The binder covers a stretch of a bacterial restriction endonuclease where helices near the start of the chain meet neighboring loops and a segment near the far end. This surface mixes aromatic and aliphatic side chains with charged ones, and a 94-residue minibinder lies across it using its second and third helices.

Target sequence: MRDLPWTIEKLRALPPFEFENWAVIALGGIPNKVQVGDMGLDGRIFPVGTQPADKGSMFADDWFPIQVKQTDKVGRPDIDAFQAVMEREGENGRQRGFFVAFGYSEDAKRECAAFHKRTGRIIKLLTVQEILDEEHVQKMSLRRNGS

Starting binder: SLKDVAKFSDEELEKEVRERFSSLIEKYIDELKKKKGFDESDIESVLFIVNRTIRDLASKYHDKLDSKKRSILYEILAPLRIETRNYLFSLLDQ

Co-folded model of the target and the binder:
Amino acid sequence: MRDLPWTIEKLRALPPFEFENWAVIALGGIPNKVQVGDMGLDGRIFPVGTQPADKGSMFADDWFPIQVKQTDKVGRPDIDAFQAVMEREGENGRQRGFFVAFGYSEDAKRECAAFHKRTGRIIKLLTVQEILDEEHVQKMSLRRNGS
Amino acid sequence: SLKDVAKFSDEELEKEVRERFSSLIEKYIDELKKKKGFDESDIESVLFIVNRTIRDLASKYHDKLDSKKRSILYEILAPLRIETRNYLFSLLDQ
């Protein structure tokens, strides 16, 4: 009747590069084409209402970084690294980013809240289960005013 | 019903996936075009369905392809959302 849906077990078993591609595409983003990490990003997502720009101009498009880690427990060091990516270009850096994993430590969640209080920047922590249940969409807020 | 995609060339796979994608979203785009005064919120609703469609297509083909063709599959799927988005936004300017 229907093809087998994605399951937690199937996604845990993917090679890491394939898991990253799945996660980025599931969010509606564009994955990096190379298997070696570039700029510390696994993908980018462009919110509704932005126009495409030249491939080489990241600041001409309003976009958000996506980081993915195939683990049950993303920790504080992973969040610290993603913060560095978001802050790389100072005031012109990314104001919102999305992380995808199977789960997050309490310290990771706490650091995202502290980061927001300190900088106004938002890291949305998404789980694979939320994506499978389609609960992630409300958290992402891809509209221009909800960036 | 799936064809024997394991035997497809990269170009045949792209044609298959793109044709299937277009077929699945056609009615939602047609419904949007009939709506007078549609806006960004209406486009976002269609893009939600597009995202789900892309995920379902990935699931449909993934296990039928080897690792090399899976990379090609994701390269084919990745631009579909932004291409659809750009097309829908072009309709707002008309």

Every structure and outcome here is a computed prediction, not a laboratory measurement. Each trial alters the best design so far, initially the starting binder.

Trial 1 is Glu40→Leu, in the binder's second helix, where the glutamate forms a salt bridge with target Arg144. Set against the best design so far, the variant is predicted to bind far more weakly. It cannot be placed reliably on the target, so its contacts are unknown, but leucine has no charge to offer the arginine.

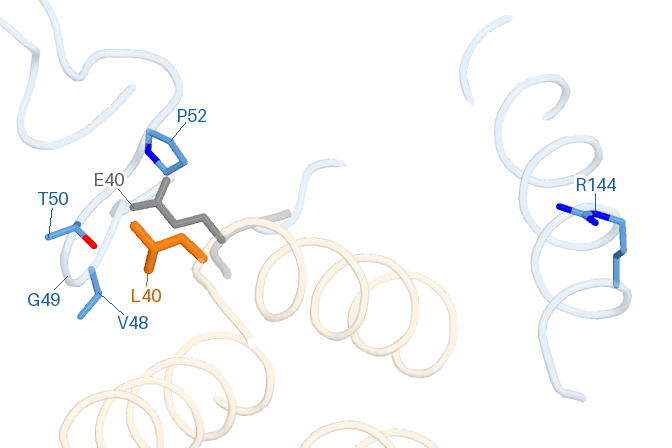
Glu40→Leu near target Val48 and Arg144, with the old side chain gray, the new one orange and target residues blue. In every panel, a dashed line is a polar contact in that particular model; some don't hold up in repeat predictions, and the text doesn't count them.

Trial 2, Ile54→Leu, alters a residue that only grazes target Ile25. This is probably a much worse binder. Its placement is uncertain, and so light a contact does not explain the loss.

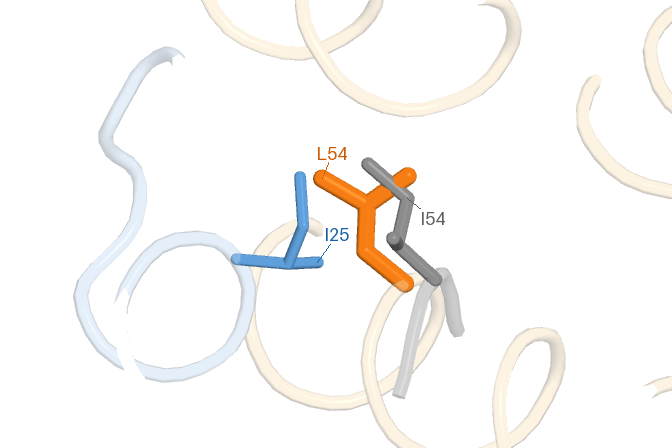
Ile54→Leu beside target Ile25.

Trial 3, Lys60→Asn, replaces a lysine that rests against target Asp3 and pairs with its charge. The change likely diminishes binding. No dependable arrangement emerges, though a short, neutral asparagine could not keep that salt bridge.

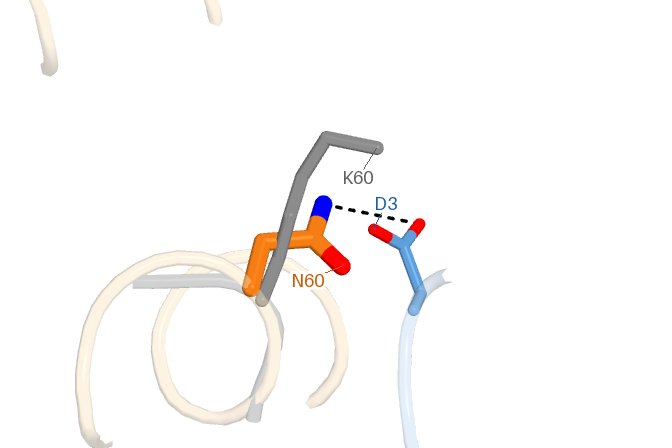
Lys60→Asn beside target Asp3.

In trial 4, Leu47→Val shortens a side chain that brushes target Val48. The variant is expected to bind much more weakly. It finds no settled position, and the original contact says little about why.

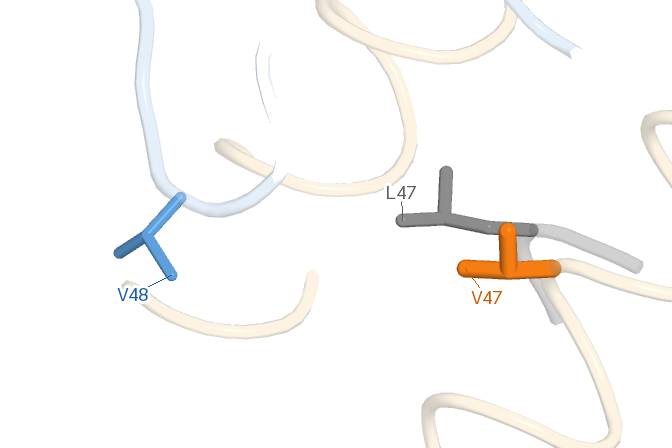
Leu47→Val beside target Val48.

Trial 5 is Phe48→Leu, where the binder's ring lies against target Val137. The predicted hold on the target loosens. The complex is too uncertain to inspect, but leucine may cover the valine less fully than a broad ring does.

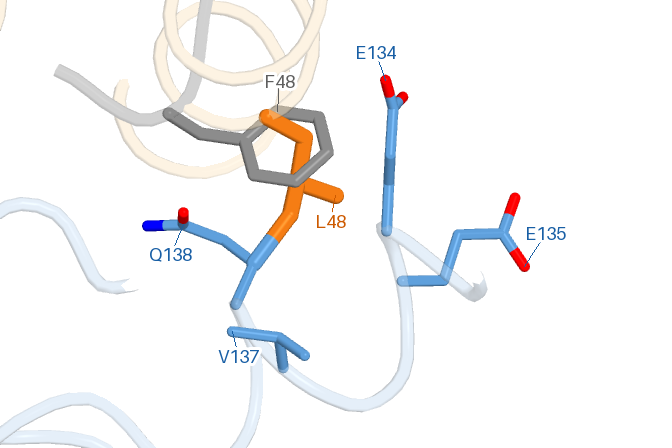
Phe48→Leu near target Glu134 and Val137.

Trial 6, His62→Met, replaces a histidine that touches target Trp6 and Leu14 and hydrogen-bonds to Glu18. The result is a large loss in predicted binding, with no trustworthy placement. Methionine is a plausible neighbor for the hydrophobic residues but cannot donate that hydrogen bond.

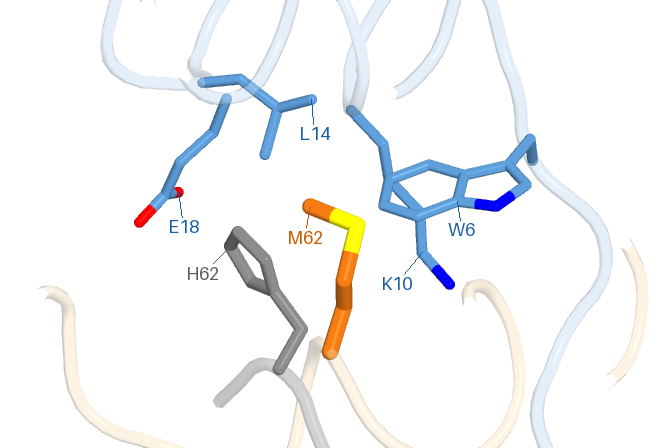
His62→Met among target Trp6, Leu14 and Glu18.

Trial 7, His62→Pro, changes the same histidine, with the same three target partners. Modelled binding is far inferior to that of the best design so far, and the docking is again unresolved. Proline also lacks the hydrogen-bond donor, and it may distort the helix.

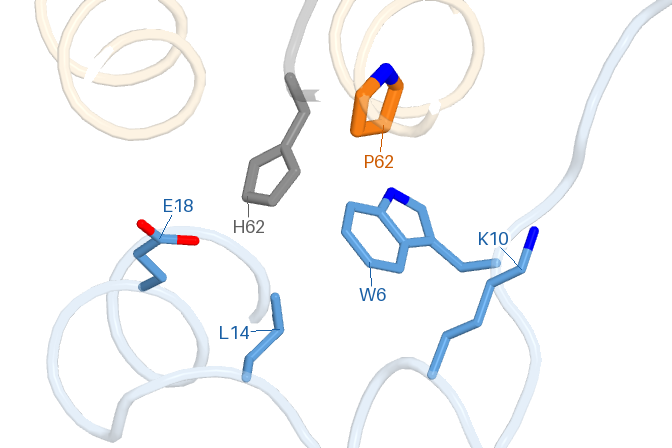
His62→Pro among target Trp6, Leu14 and Glu18.

Trial 8, Glu44→Ala, trims a side chain that leans on target Val48. The variant is probably a far poorer binder. It has no credible position to examine, although alanine may be too short to reach the valine.

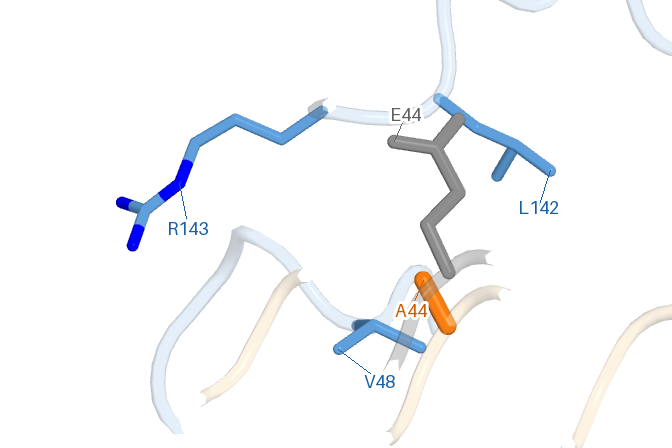
Glu44→Ala near target Val48 and Arg143.

Trial 9 is Tyr74→Met, in the third helix, where the tyrosine sits against target Asn21, Trp22 and Ile25. The change likely weakens binding greatly. The new contacts cannot be read with confidence, but a flexible chain may substitute poorly for a flat ring on this helical face.

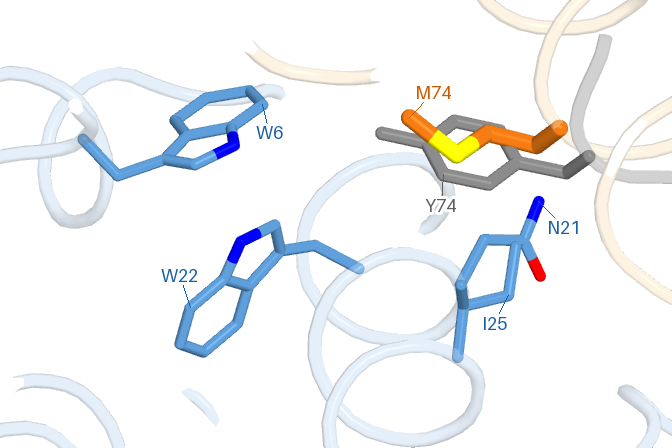
Tyr74→Met beside target Asn21, Trp22 and Ile25.

Trial 10 combines Glu40→Gln + Ala78→Glu. The glutamate pairs with target Arg144, and the alanine touches target Pro31. This binder is computed to bind much more weakly, and its placement is unclear. Losing the salt bridge or crowding a charge against the proline could be responsible. None of the changes so far is kept.

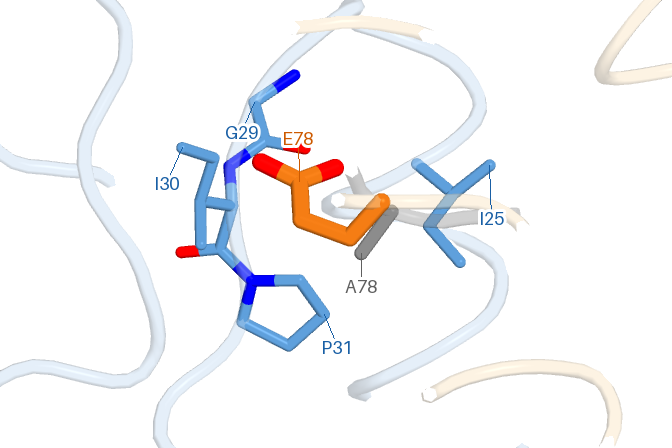
Ala78→Glu near target Ile25, Ile30 and Pro31, with the variant laid onto the earlier design's pose.

Trial 11 is Arg55→Ile. The arginine forms a salt bridge with target Glu134 and a hydrogen bond to the backbone of Ile131, while its own backbone bonds to Trp6. The predicted hold tightens greatly, and the change is carried forward. Isoleucine keeps the Trp6 bond and exchanges the other links for contact with target Ile25 and Ala26. Binder Asn51 also gains a hydrogen bond to the Ala26 backbone. Covering this nonpolar patch is apparently worth more than the arginine's polar interactions.

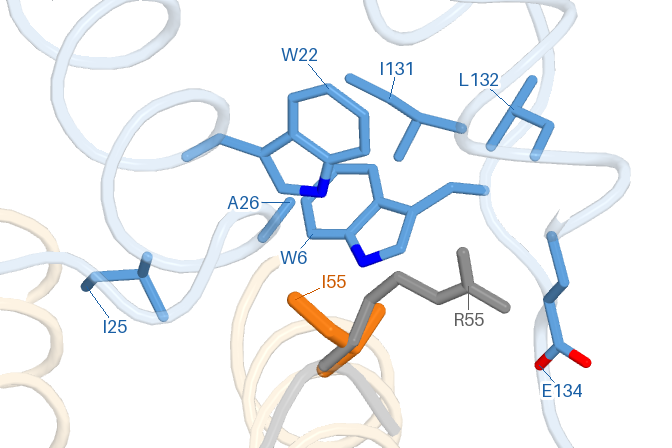
Arg55→Ile among target Trp6, Ile25, Ala26, Ile131 and Glu134.

Trial 12 is Ser41→Asp + Ser59→Ala. Ser41 has no lasting target contact, and Ser59 rests on target Trp6. The result is a gain in predicted binding, and both changes are kept. Asp41 has no stable partner yet, Ala59 still meets Trp6, and binder Glu44 and Phe89 lose contact with target Val48 and Gly49, respectively. Alanine suits both a helix and an aromatic neighbor, but the contacts do not explain the gain, and neither change can be credited alone.

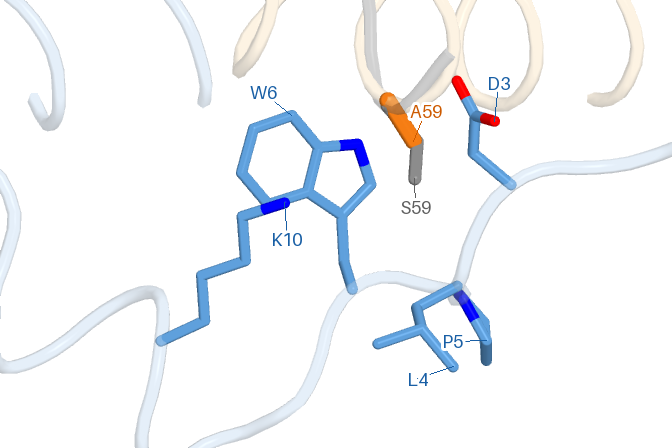
Ser59→Ala near target Pro5, Trp6 and Lys10.

Trial 13, Ala58→Leu, enlarges a residue that just reaches target Trp6. Predicted binding is superior to that of the best design so far, so the leucine stays. It nestles against target Trp6 and Trp22, probably filling space that alanine leaves empty. Binder Tyr74 gains contact with target Glu18 as binder Arg70 stops lying against it. The binder also gives up its His62 contact with target Leu14 and its Asp56 salt bridge with target Arg2.

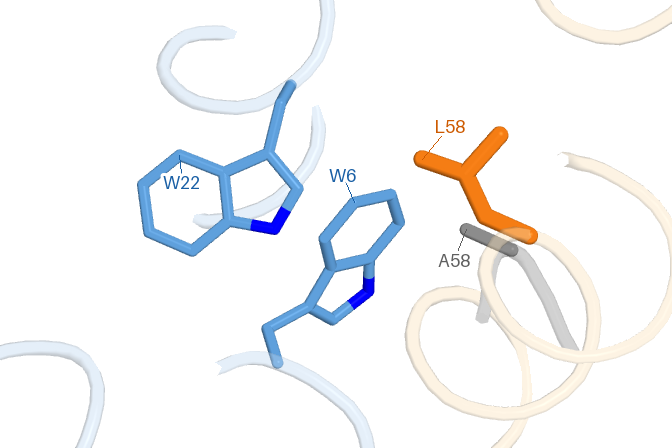
Ala58→Leu beside target Trp6 and Trp22.

Trial 14 is Asn51→Ala + Ala59→Glu. The asparagine bonds to the backbone of target Ala26, and the alanine touches target Trp6. This is probably a much worse binder, and it is set aside. Ala51 only skims target Ile25, while Glu59 meets target Pro5 and Trp6 and pairs with Lys10. The binder shifts, gaining contacts with target Val48 and Ile25 but pulling its Leu58 off Trp6. A salt bridge between binder Asp41 and target Arg143, present in the best design so far, also disappears. The lost hydrogen bond or the bulkier glutamate could be the cause.

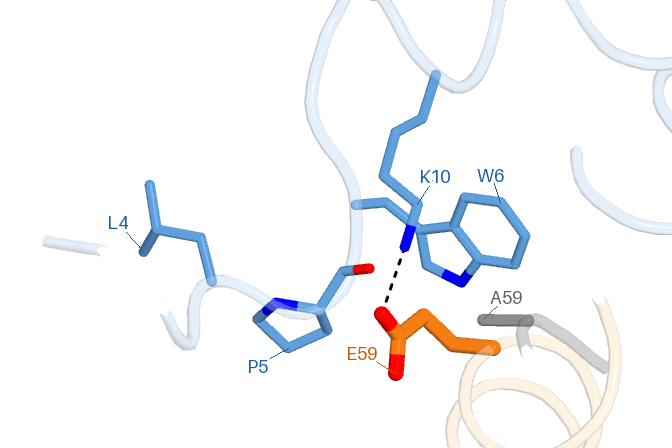
Ala59→Glu near target Pro5, Trp6 and Lys10.

Trial 15 is Ile55→Arg + His62→Tyr. The isoleucine covers target Ile25 and Ala26, with its backbone bonded to Trp6, and the histidine touches Trp6 and bonds to Glu18. Together the changes likely reduce binding, and they are dropped. Arginine recovers its links to target Ile131 and Glu134 but leaves the nonpolar patch. Tyr62 keeps the Glu18 bond and lies against target Trp6, Leu14 and Glu18. Trial 11 makes the arginine the likelier cause, though the tyrosine's own effect is unknown.

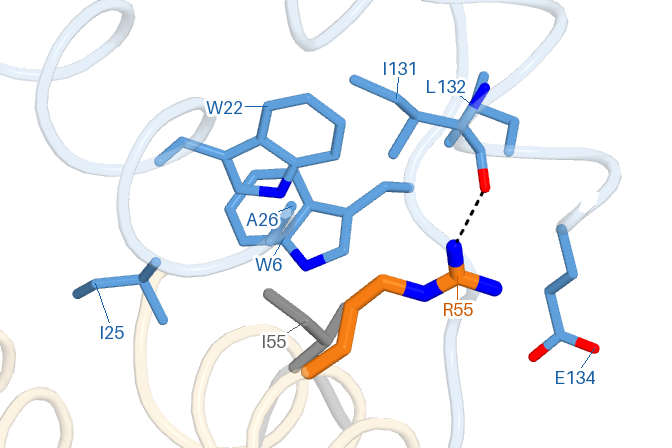
Ile55→Arg among target Trp6, Ile25, Ala26, Ile131 and Glu134.

Trial 16, Asp41→Tyr + Ile55→Lys, replaces the partner of target Arg143 and the residue covering target Ile25 and Ala26. The variant is expected to bind far more weakly and is not kept. Tyr41 leans on target Arg144 with no salt bridge, while Lys55 retains the Trp6 bond and Ala26 contact but loses Ile25. Either loss may matter, and the result fits a preference for an uncharged side chain at position 55.

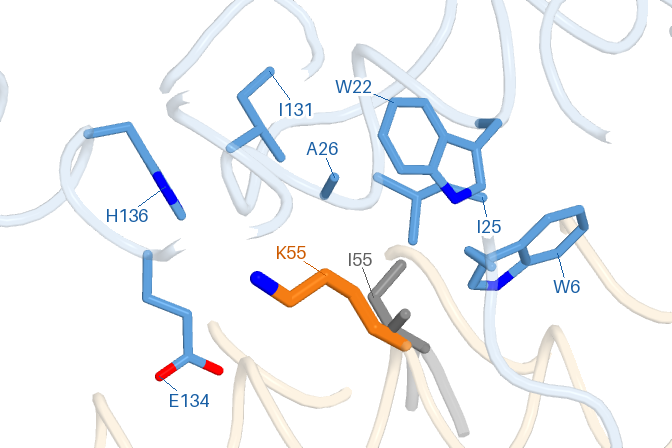
Ile55→Lys near target Trp6, Ile25, Ala26 and Glu134.

Trial 17 is Arg85→Gln, in the third helix, where the arginine bonds to the backbone of target Phe46 and lies along Val48. The predicted hold loosens, so arginine remains. Glutamine makes only glancing contact with this loop, probably because it is shorter. Binder Arg81 gains bonds to the backbones of target Gly28 and Phe46, but binder Asp41 loses target Arg143 and binder Phe48 loses target Val137.

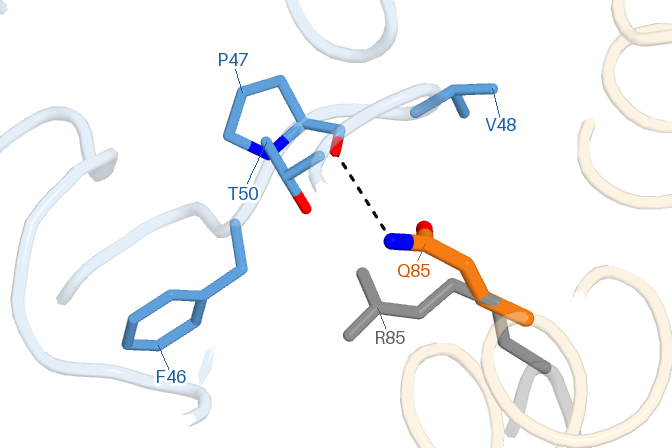
Arg85→Gln beside target Phe46, Pro47, Val48 and Thr50.

The best design overall comes from trial 13 and carries Ser41→Asp + Arg55→Ile + Ala58→Leu + Ser59→Ala. Its interface is modelled with confidence, and it is predicted to bind far better than the starting binder.

Final binder: SLKDVAKFSDEELEKEVRERFSSLIEKYIDELKKKKGFDEDDIESVLFIVNRTIIDLLAKYHDKLDSKKRSILYEILAPLRIETRNYLFSLLDQ

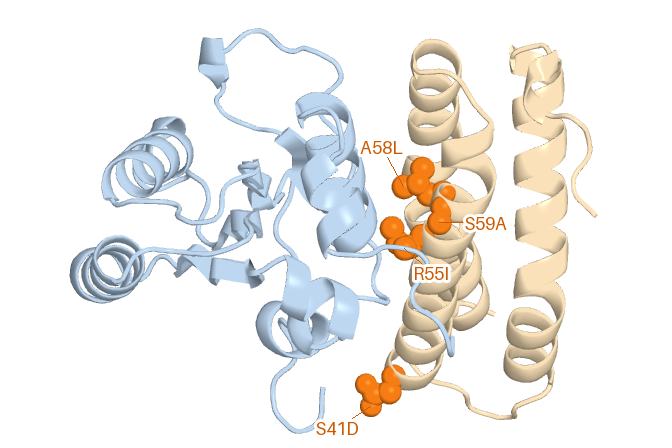
The whole final complex, with the target pale blue, the binder pale orange and side chains that differ from the start as orange spheres.

Above all, the predictions favor nonpolar cover for target Trp6, Trp22, Ile25 and Ala26. The binder supplies it with isoleucine at 55 and leucine at 58, alongside a small alanine at 59. Aromatic rings are preferred at binder position 74, against target Asn21 and Ile25, and at 48, against target Val137.

Around this core, the favored design places polar groups where they have partners. Binder His62 bonds to target Glu18, binder Asn51 and Arg85 reach the target backbone at Ala26 and Phe46, and binder Asp41 pairs with target Arg143, although the roles of Asn51 and Asp41 are never tested alone.

The predictions argue against a long, positively charged residue at 55, methionine or proline at 62, and a shorter side chain at 85. In the starting binder they also disfavor removing the charge at 40, 44 or 60, and even conservative swaps at 47 and 54. An added salt bridge is no guarantee of better predicted binding here, particularly when it comes at the expense of the nonpolar core.